Binder replacements against a Methanosphaera DUF6398 protein

The target is a DUF6398 domain-containing protein from unclassified Methanosphaera.

Target sequence: MLKQTISQKENKLIELVSGFCDEKLYEEYKKLSIKMVKKLGRKRDIPFKRGKLEIWASGVIYALAQINFLFDKSFEPYSSPSEICKYFSTKKSTTANKALDIRKLLNLRVGDDEFSTHDMKGFVGNQNDLTYVRSRDGAKSDAMLKMIGDIFNQLYQNRK

Starting binder sequence: PEEKEFTIKDGDLTLLVKSVLEDDYLIIKLFAPDNTVVLSIIVFKLGNEIETGIRKIPNEEYKELLNEIIDEFVEALVKLLESHGYTVEVEKR

Backbone model:
Amino acid sequence: MLKQTISQKENKLIELVSGFCDEKLYEEYKKLSIKMVKKLGRKRDIPFKRGKLEIWASGVIYALAQINFLFDKSFEPYSSPSEICKYFSTKKSTTANKALDIRKLLNLRVGDDEFSTHDMKGFVGNQNDLTYVRSRDGAKSDAMLKMIGDIFNQLYQNRK
Amino acid sequence: PEEKEFTIKDGDLTLLVKSVLEDDYLIIKLFAPDNTVVLSIIVFKLGNEIETGIRKIPNEEYKELLNEIIDEFVEALVKLLESHGYTVEVEKR
């Protein structure tokens, strides 16, 4: 079986992310996705030289969706975790873990200046305040999200 | 997914809260009575990291109430996270 070169893998990865953006999103996300793939390809140890390119592509899109809030259907554009995973034929847990790997490799957090869309920079850059709460190195409890939701409810659900 | 819905009342102001809890993220949205979104909270569980983004949409009528809600929630969130061993950073833009 003929091995793909790193350049061929990068081009295929660009094709994969471009295809999703062309079908489900728009040109700005396509440019950001391609930029992210190229940034990964400039690493000393190029991460996508191993592993399935569909998983890497889904991870790129998923990471962009997280930092640009695509999972909130109250806003446009919208793309769900299921839609991303279905397009690339990947499992949600595998894609979410790959997205985490990519975010660690590129130091991507919500509010990133390089990979936020123009609209998200507009929210960040005006009086529509954006607040980030970033936390690390804590409990790995699966109940953390539920506890956070419960705190919001406790503060406001029973208020007169 | 786990969904919840309730209202917040503060004097003459009313906000509808809708939340959705998924496996690796939580979304909480606040709607004015005309069904416009005025606040969106997204919380991501990323291994041993928790990231929260809070977006406040321009609304002069709800501005003060939303600022109070953000401040109160952020304070409670930080306390919860620190009580579970997290190192926490808050950034306002």

All structures and binding outcomes described here are computed predictions, not measurements.

The first mutant makes the replacement E2Q in the starting binder, which serves as the baseline, and predicted affinity is essentially unchanged. On binder strand 1, E2 forms a salt bridge with target K146, whereas the neutral glutamine only grazes that lysine. This charge pair appears to contribute little, and the baseline keeps E2.

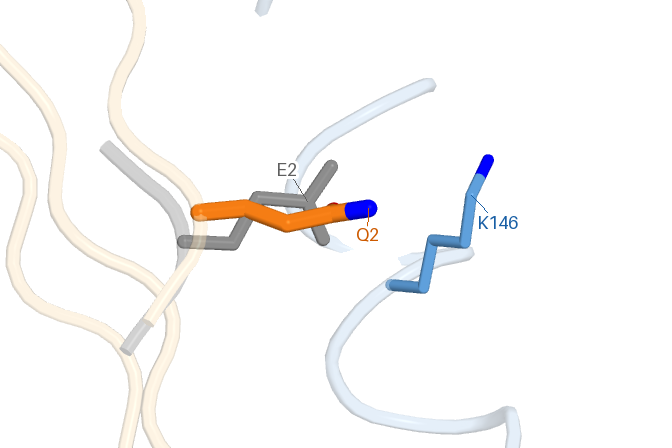
E2Q beside target K146, with the old side chain in gray, the new one in orange and the target in blue. In every panel, a dashed line is a polar contact in that particular model; the text goes by what most predictions agree on, which may be fewer bonds.

Pairing G53I with E72Q decreases predicted affinity. On binder strand 5, isoleucine rests against target F69, V110 and Y132, where glycine makes hardly any contact. On the binder helix, Q72 retains the hydrogen bond to target Y156 but loses the salt bridge to R159. The lost charge could be responsible, or the added bulk could disturb the neighbors, since binder E51 loses contact with target R109. The effects cannot be separated, and neither replacement is kept.

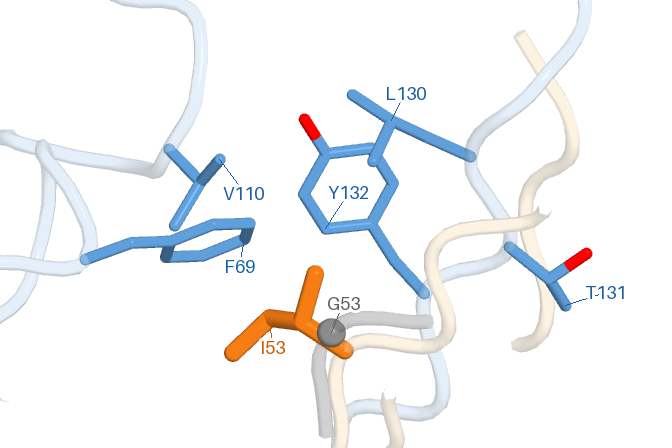
G53I with target F69, V110, L130, T131 and Y132.

The E51P mutant comes out behind the baseline in the prediction. Binder E51 forms a salt bridge with target R103 and lies against R109 and V110, and proline exchanges these for contact with target Y132. Position 51 is on strand 5, whose backbone pairs with the target strand running from D129 to R136. Both the missing charge and proline's poor fit to a regular sheet are plausible costs, and E51 stays.

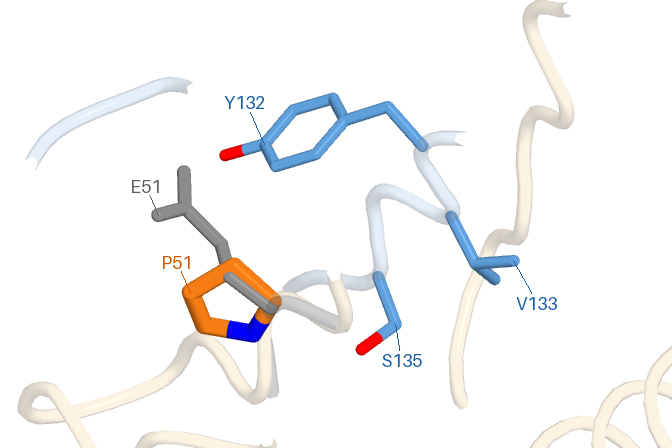
E51P near target Y132, V133 and S135, with the old binder overlaid on the new pose.

With N67R, on the binder helix, the prediction is about level with the baseline. Neither asparagine nor arginine makes a lasting contact with the target, so the extra length and positive charge apparently find nothing to act on. The replacement is not carried forward.

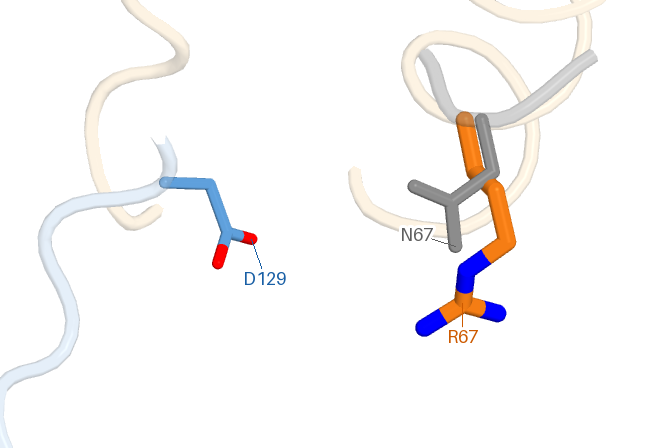
N67R with target D129.

Next is F44N, for which predicted affinity decreases. On binder strand 4, the phenylalanine ring sits against target Q66 and F71. Asparagine hydrogen bonds to the backbone of Q66 but gives up that packing. A small polar group seems a poor substitute for a broad nonpolar face next to a target aromatic ring, and F44 is retained.

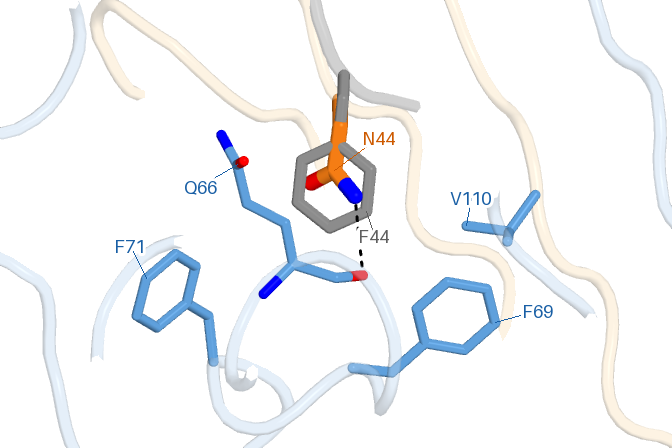
F44N among target Q66, F69, F71 and V110.

The double mutant Y25R with F44D comes out far behind in the prediction. On binder strand 3, position 25 moves from target F71 to Q66, while binder D44 trades the packing against target Q66 and F71 for a salt bridge with R103. The binder shifts on the target, and its S40 loses contact with target D72 and F75. Taking both aromatic rings away from F71 may remove an anchor that the new salt bridge cannot replace. Both replacements are dropped.

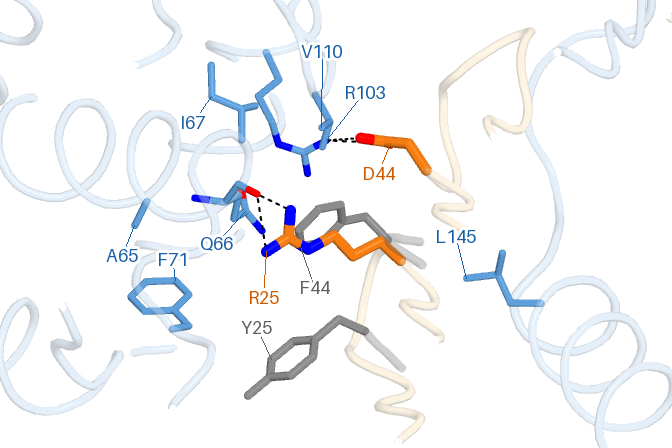
Y25R and F44D with target residues including Q66, F71, R103 and V110.

R93M, at the end of binder strand 6, decreases predicted affinity. The arginine forms a salt bridge with target D113, hydrogen bonds to the backbone of G111 and lies along Y132. Methionine preserves the backbone pairing with target L130 and adds nonpolar contact with V110, V124 and L130, but loses the salt bridge and the G111 hydrogen bond. Those polar interactions appear to be worth more than the wider packing, and the baseline is unchanged.

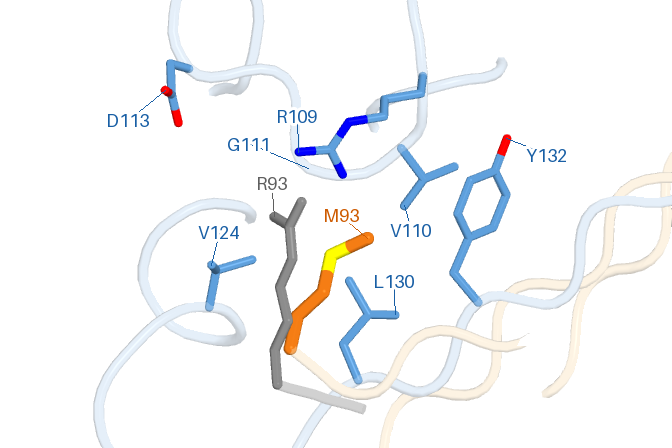
R93M with target residues including V110, G111, D113, V124 and Y132.

Combining K9M and Y25L gives a mutant that comes out behind in the prediction. On binder strand 1, K9 only brushes target K160, and methionine has no persistent partner. Binder L25 meets target P81 in place of F71. The loss of aromatic contact with F71 would fit the earlier results, although an effect of K9M cannot be excluded. Neither is adopted.

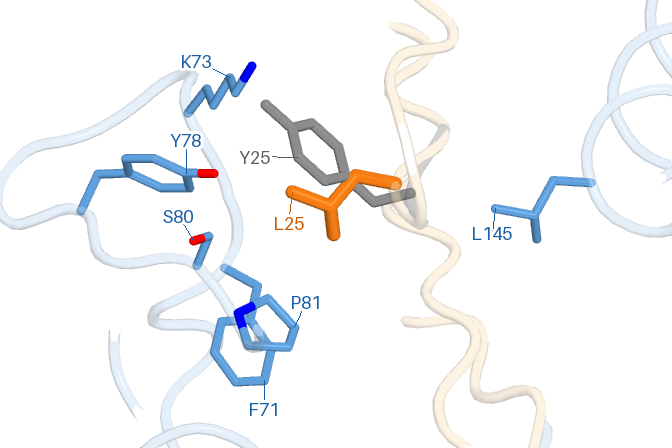
Y25L near target F71, Y78 and P81, with the old binder overlaid on the new pose.

With R93Y, predicted affinity decreases. The tyrosine hydrogen bonds to the backbone of target V110 and nestles against V110, V124 and L130, while its own backbone gains bonds to target Q127 and N128. Like methionine, however, it loses the links to target D113 and G111. The two mutants together suggest that this site prefers arginine's charged, hydrogen-donating tip to additional nonpolar surface, so R93 remains.

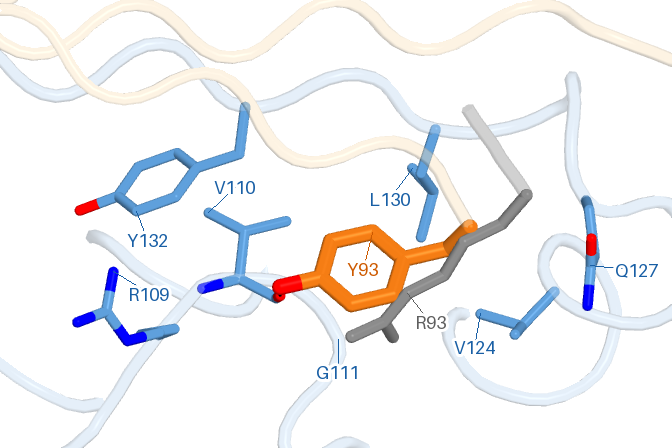
R93Y with target residues including V110, V124, Q127 and L130.

E68D makes no clear difference to predicted affinity. This position on the binder helix has only glancing contact with target Y156 with either acid. Shortening the side chain while keeping its charge seems to be tolerated at the edge of the interface, and the baseline stays as it is.

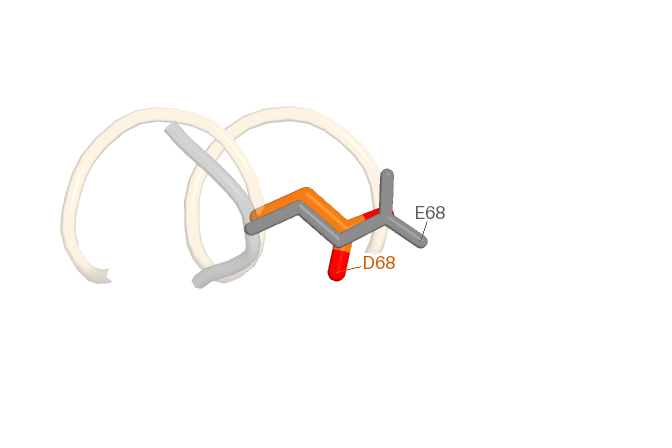
E68D, with no target residue close enough to be drawn.

The mutant carrying F44D and Y86F comes out behind in the prediction. Here binder D44 finds no stable partner, leaving the packing with target Q66 and F71 unreplaced. In the binder loop before strand 6, F86 still lies against target S135, R136, G138 and M144, but it loses contact with A139, including the hydroxyl's hydrogen bond to that backbone. Given the F44N result, removing the ring at 44 is a likely cost, while the share due to Y86F is unknown. Both are set aside.

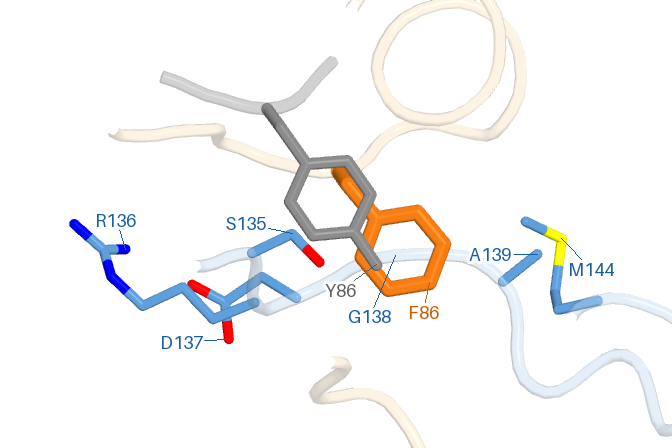
Y86F beside target S135 through A139 and M144.

For F73W, predicted affinity holds about steady. From the binder helix, F73 contacts I148 and F152 on a target helix, and tryptophan extends this to I151 and L155. Meanwhile, binder L80 loses contact with target M144, which may offset the gain. The site appears to accept a larger aromatic ring without rewarding it, and F73 is kept.

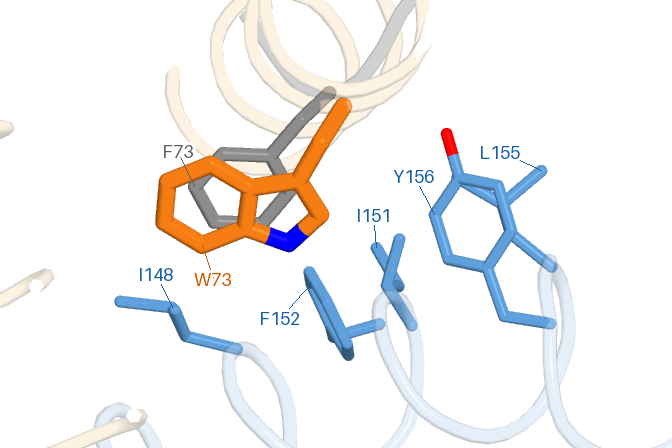
F73W with target I148, I151, F152, L155 and Y156.

Pairing K45N with I69L increases predicted affinity. On binder strand 4, N45 gives up lysine's salt bridge with target D142 for a hydrogen bond to the backbone of S141, while staying against L145. On the binder helix, L69 contacts target Y156 and R159, where isoleucine contacts F152 and Y156. Elsewhere, binder D10 gains a salt bridge with target R159, and binder N48 gains a hydrogen bond to the backbone of target G138. A short amide may suit the target loop at S141, and leucine generally suits a helix better than isoleucine does, but neither replacement is tested alone. This mutant becomes the baseline.

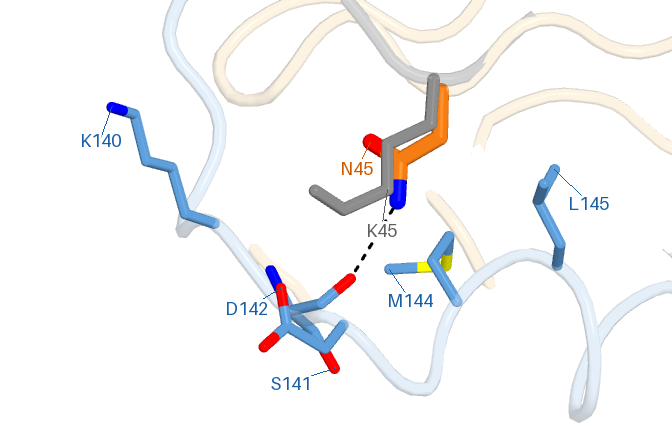
K45N with target K140, S141, D142, M144 and L145.

L26Q, added to this baseline, comes out ahead in the prediction. On binder strand 3, leucine touches target L145 and I148. Glutamine stays against L145 and hydrogen bonds to its backbone, though it no longer contacts I148. Binder F73 and A76 gain contact with target I151, while binder F6 loses target Y156 and Q157, and binder V17 loses target F152. Glutamine may fit because its carbon stem can still lie against the target helix while its amide reaches the backbone. L26Q joins K45N and I69L in the baseline.

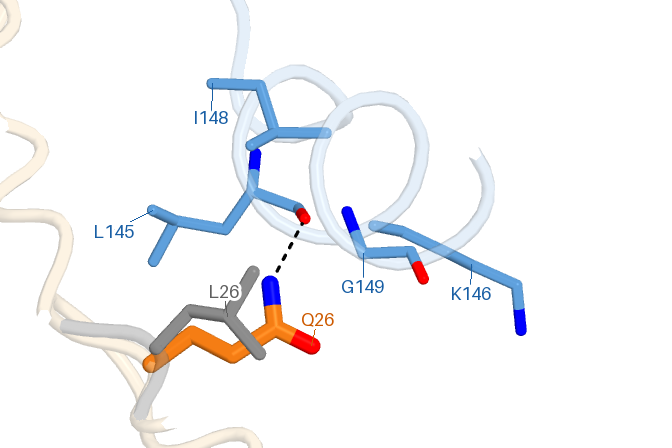
L26Q beside target L145, K146, I148 and G149.

The K92R mutant ties roughly with the baseline in the prediction. On binder strand 6, lysine and arginine both rest against target T131. The charge is the same and the larger end group finds no new partner, which probably explains the lack of change. The binder keeps K92.

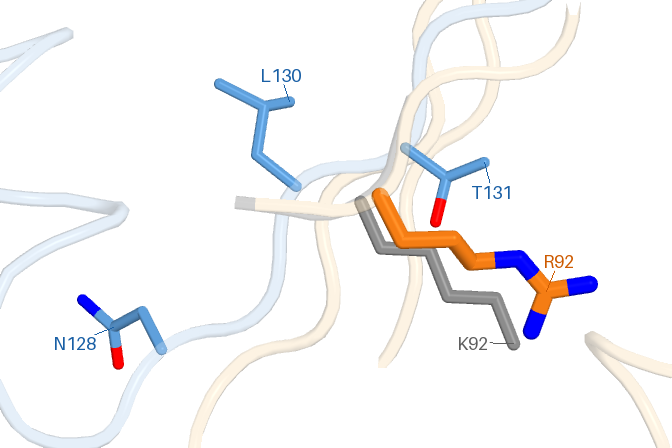
K92R with target N128, L130 and T131.

Together, K9R and K92A leave predicted affinity about where it is. Binder K9 only skims target Y156 in this baseline, and arginine makes no consistent contact. Binder A92 loses most of the contact with target T131. Unless the two effects cancel, neither lysine side chain seems important to the interface, and neither replacement is taken up.

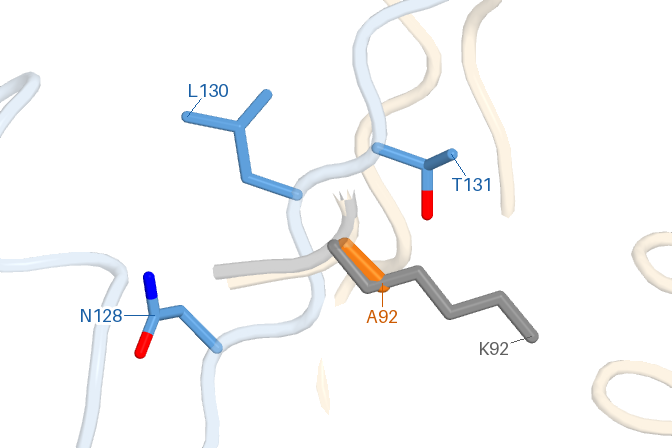
K92A with target N128, L130 and T131.

The best design overall carries L26Q, K45N and I69L. It comes out far ahead of the starting binder in the prediction, and its interface is modelled with confidence.

Final binder sequence: PEEKEFTIKDGDLTLLVKSVLEDDYQIIKLFAPDNTVVLSIIVFNLGNEIETGIRKIPNEEYKELLNELIDEFVEALVKLLESHGYTVEVEKR

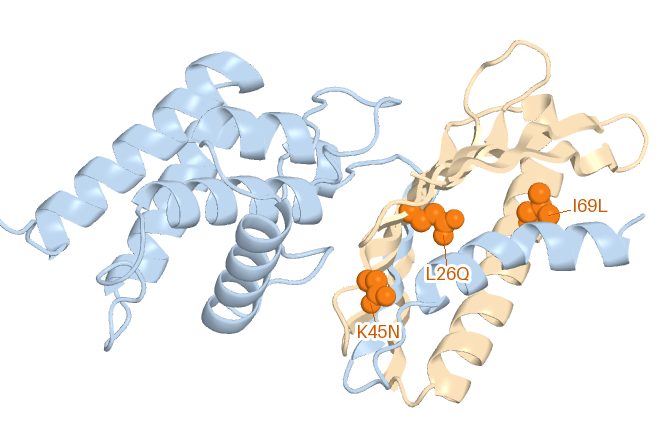
The whole final complex, with the target in pale blue, the binder in pale orange and the side chains that differ from the start as orange spheres.

The predictions favor a binder that pairs its strands 5 and 6 with the target strand from D129 to R136, and that covers the target helix from M144 to Y156 with largely nonpolar side chains, including binder F6, I28, V43, L69, F73, L77 and L80. Either phenylalanine or tryptophan serves at 73. Near the start of that target helix, the predictions favor neutral amides that can reach the backbone: binder Q26 at target L145, and possibly binder N45 at target S141, whose benefit is seen only together with L69.

Elsewhere, the predictions favor an aromatic ring at binder 44, and probably at 25, against target F71. They also favor arginine at binder 93 for target D113 and G111, and glutamate over proline at binder 51, near target R103. Binder positions 2, 67, 68 and 92 tolerate the replacements tried. The changes to avoid are small polar residues at 44, proline within the paired strand, and exchanging the charge at 93 for more packing, since added contacts alone do not reliably increase predicted affinity.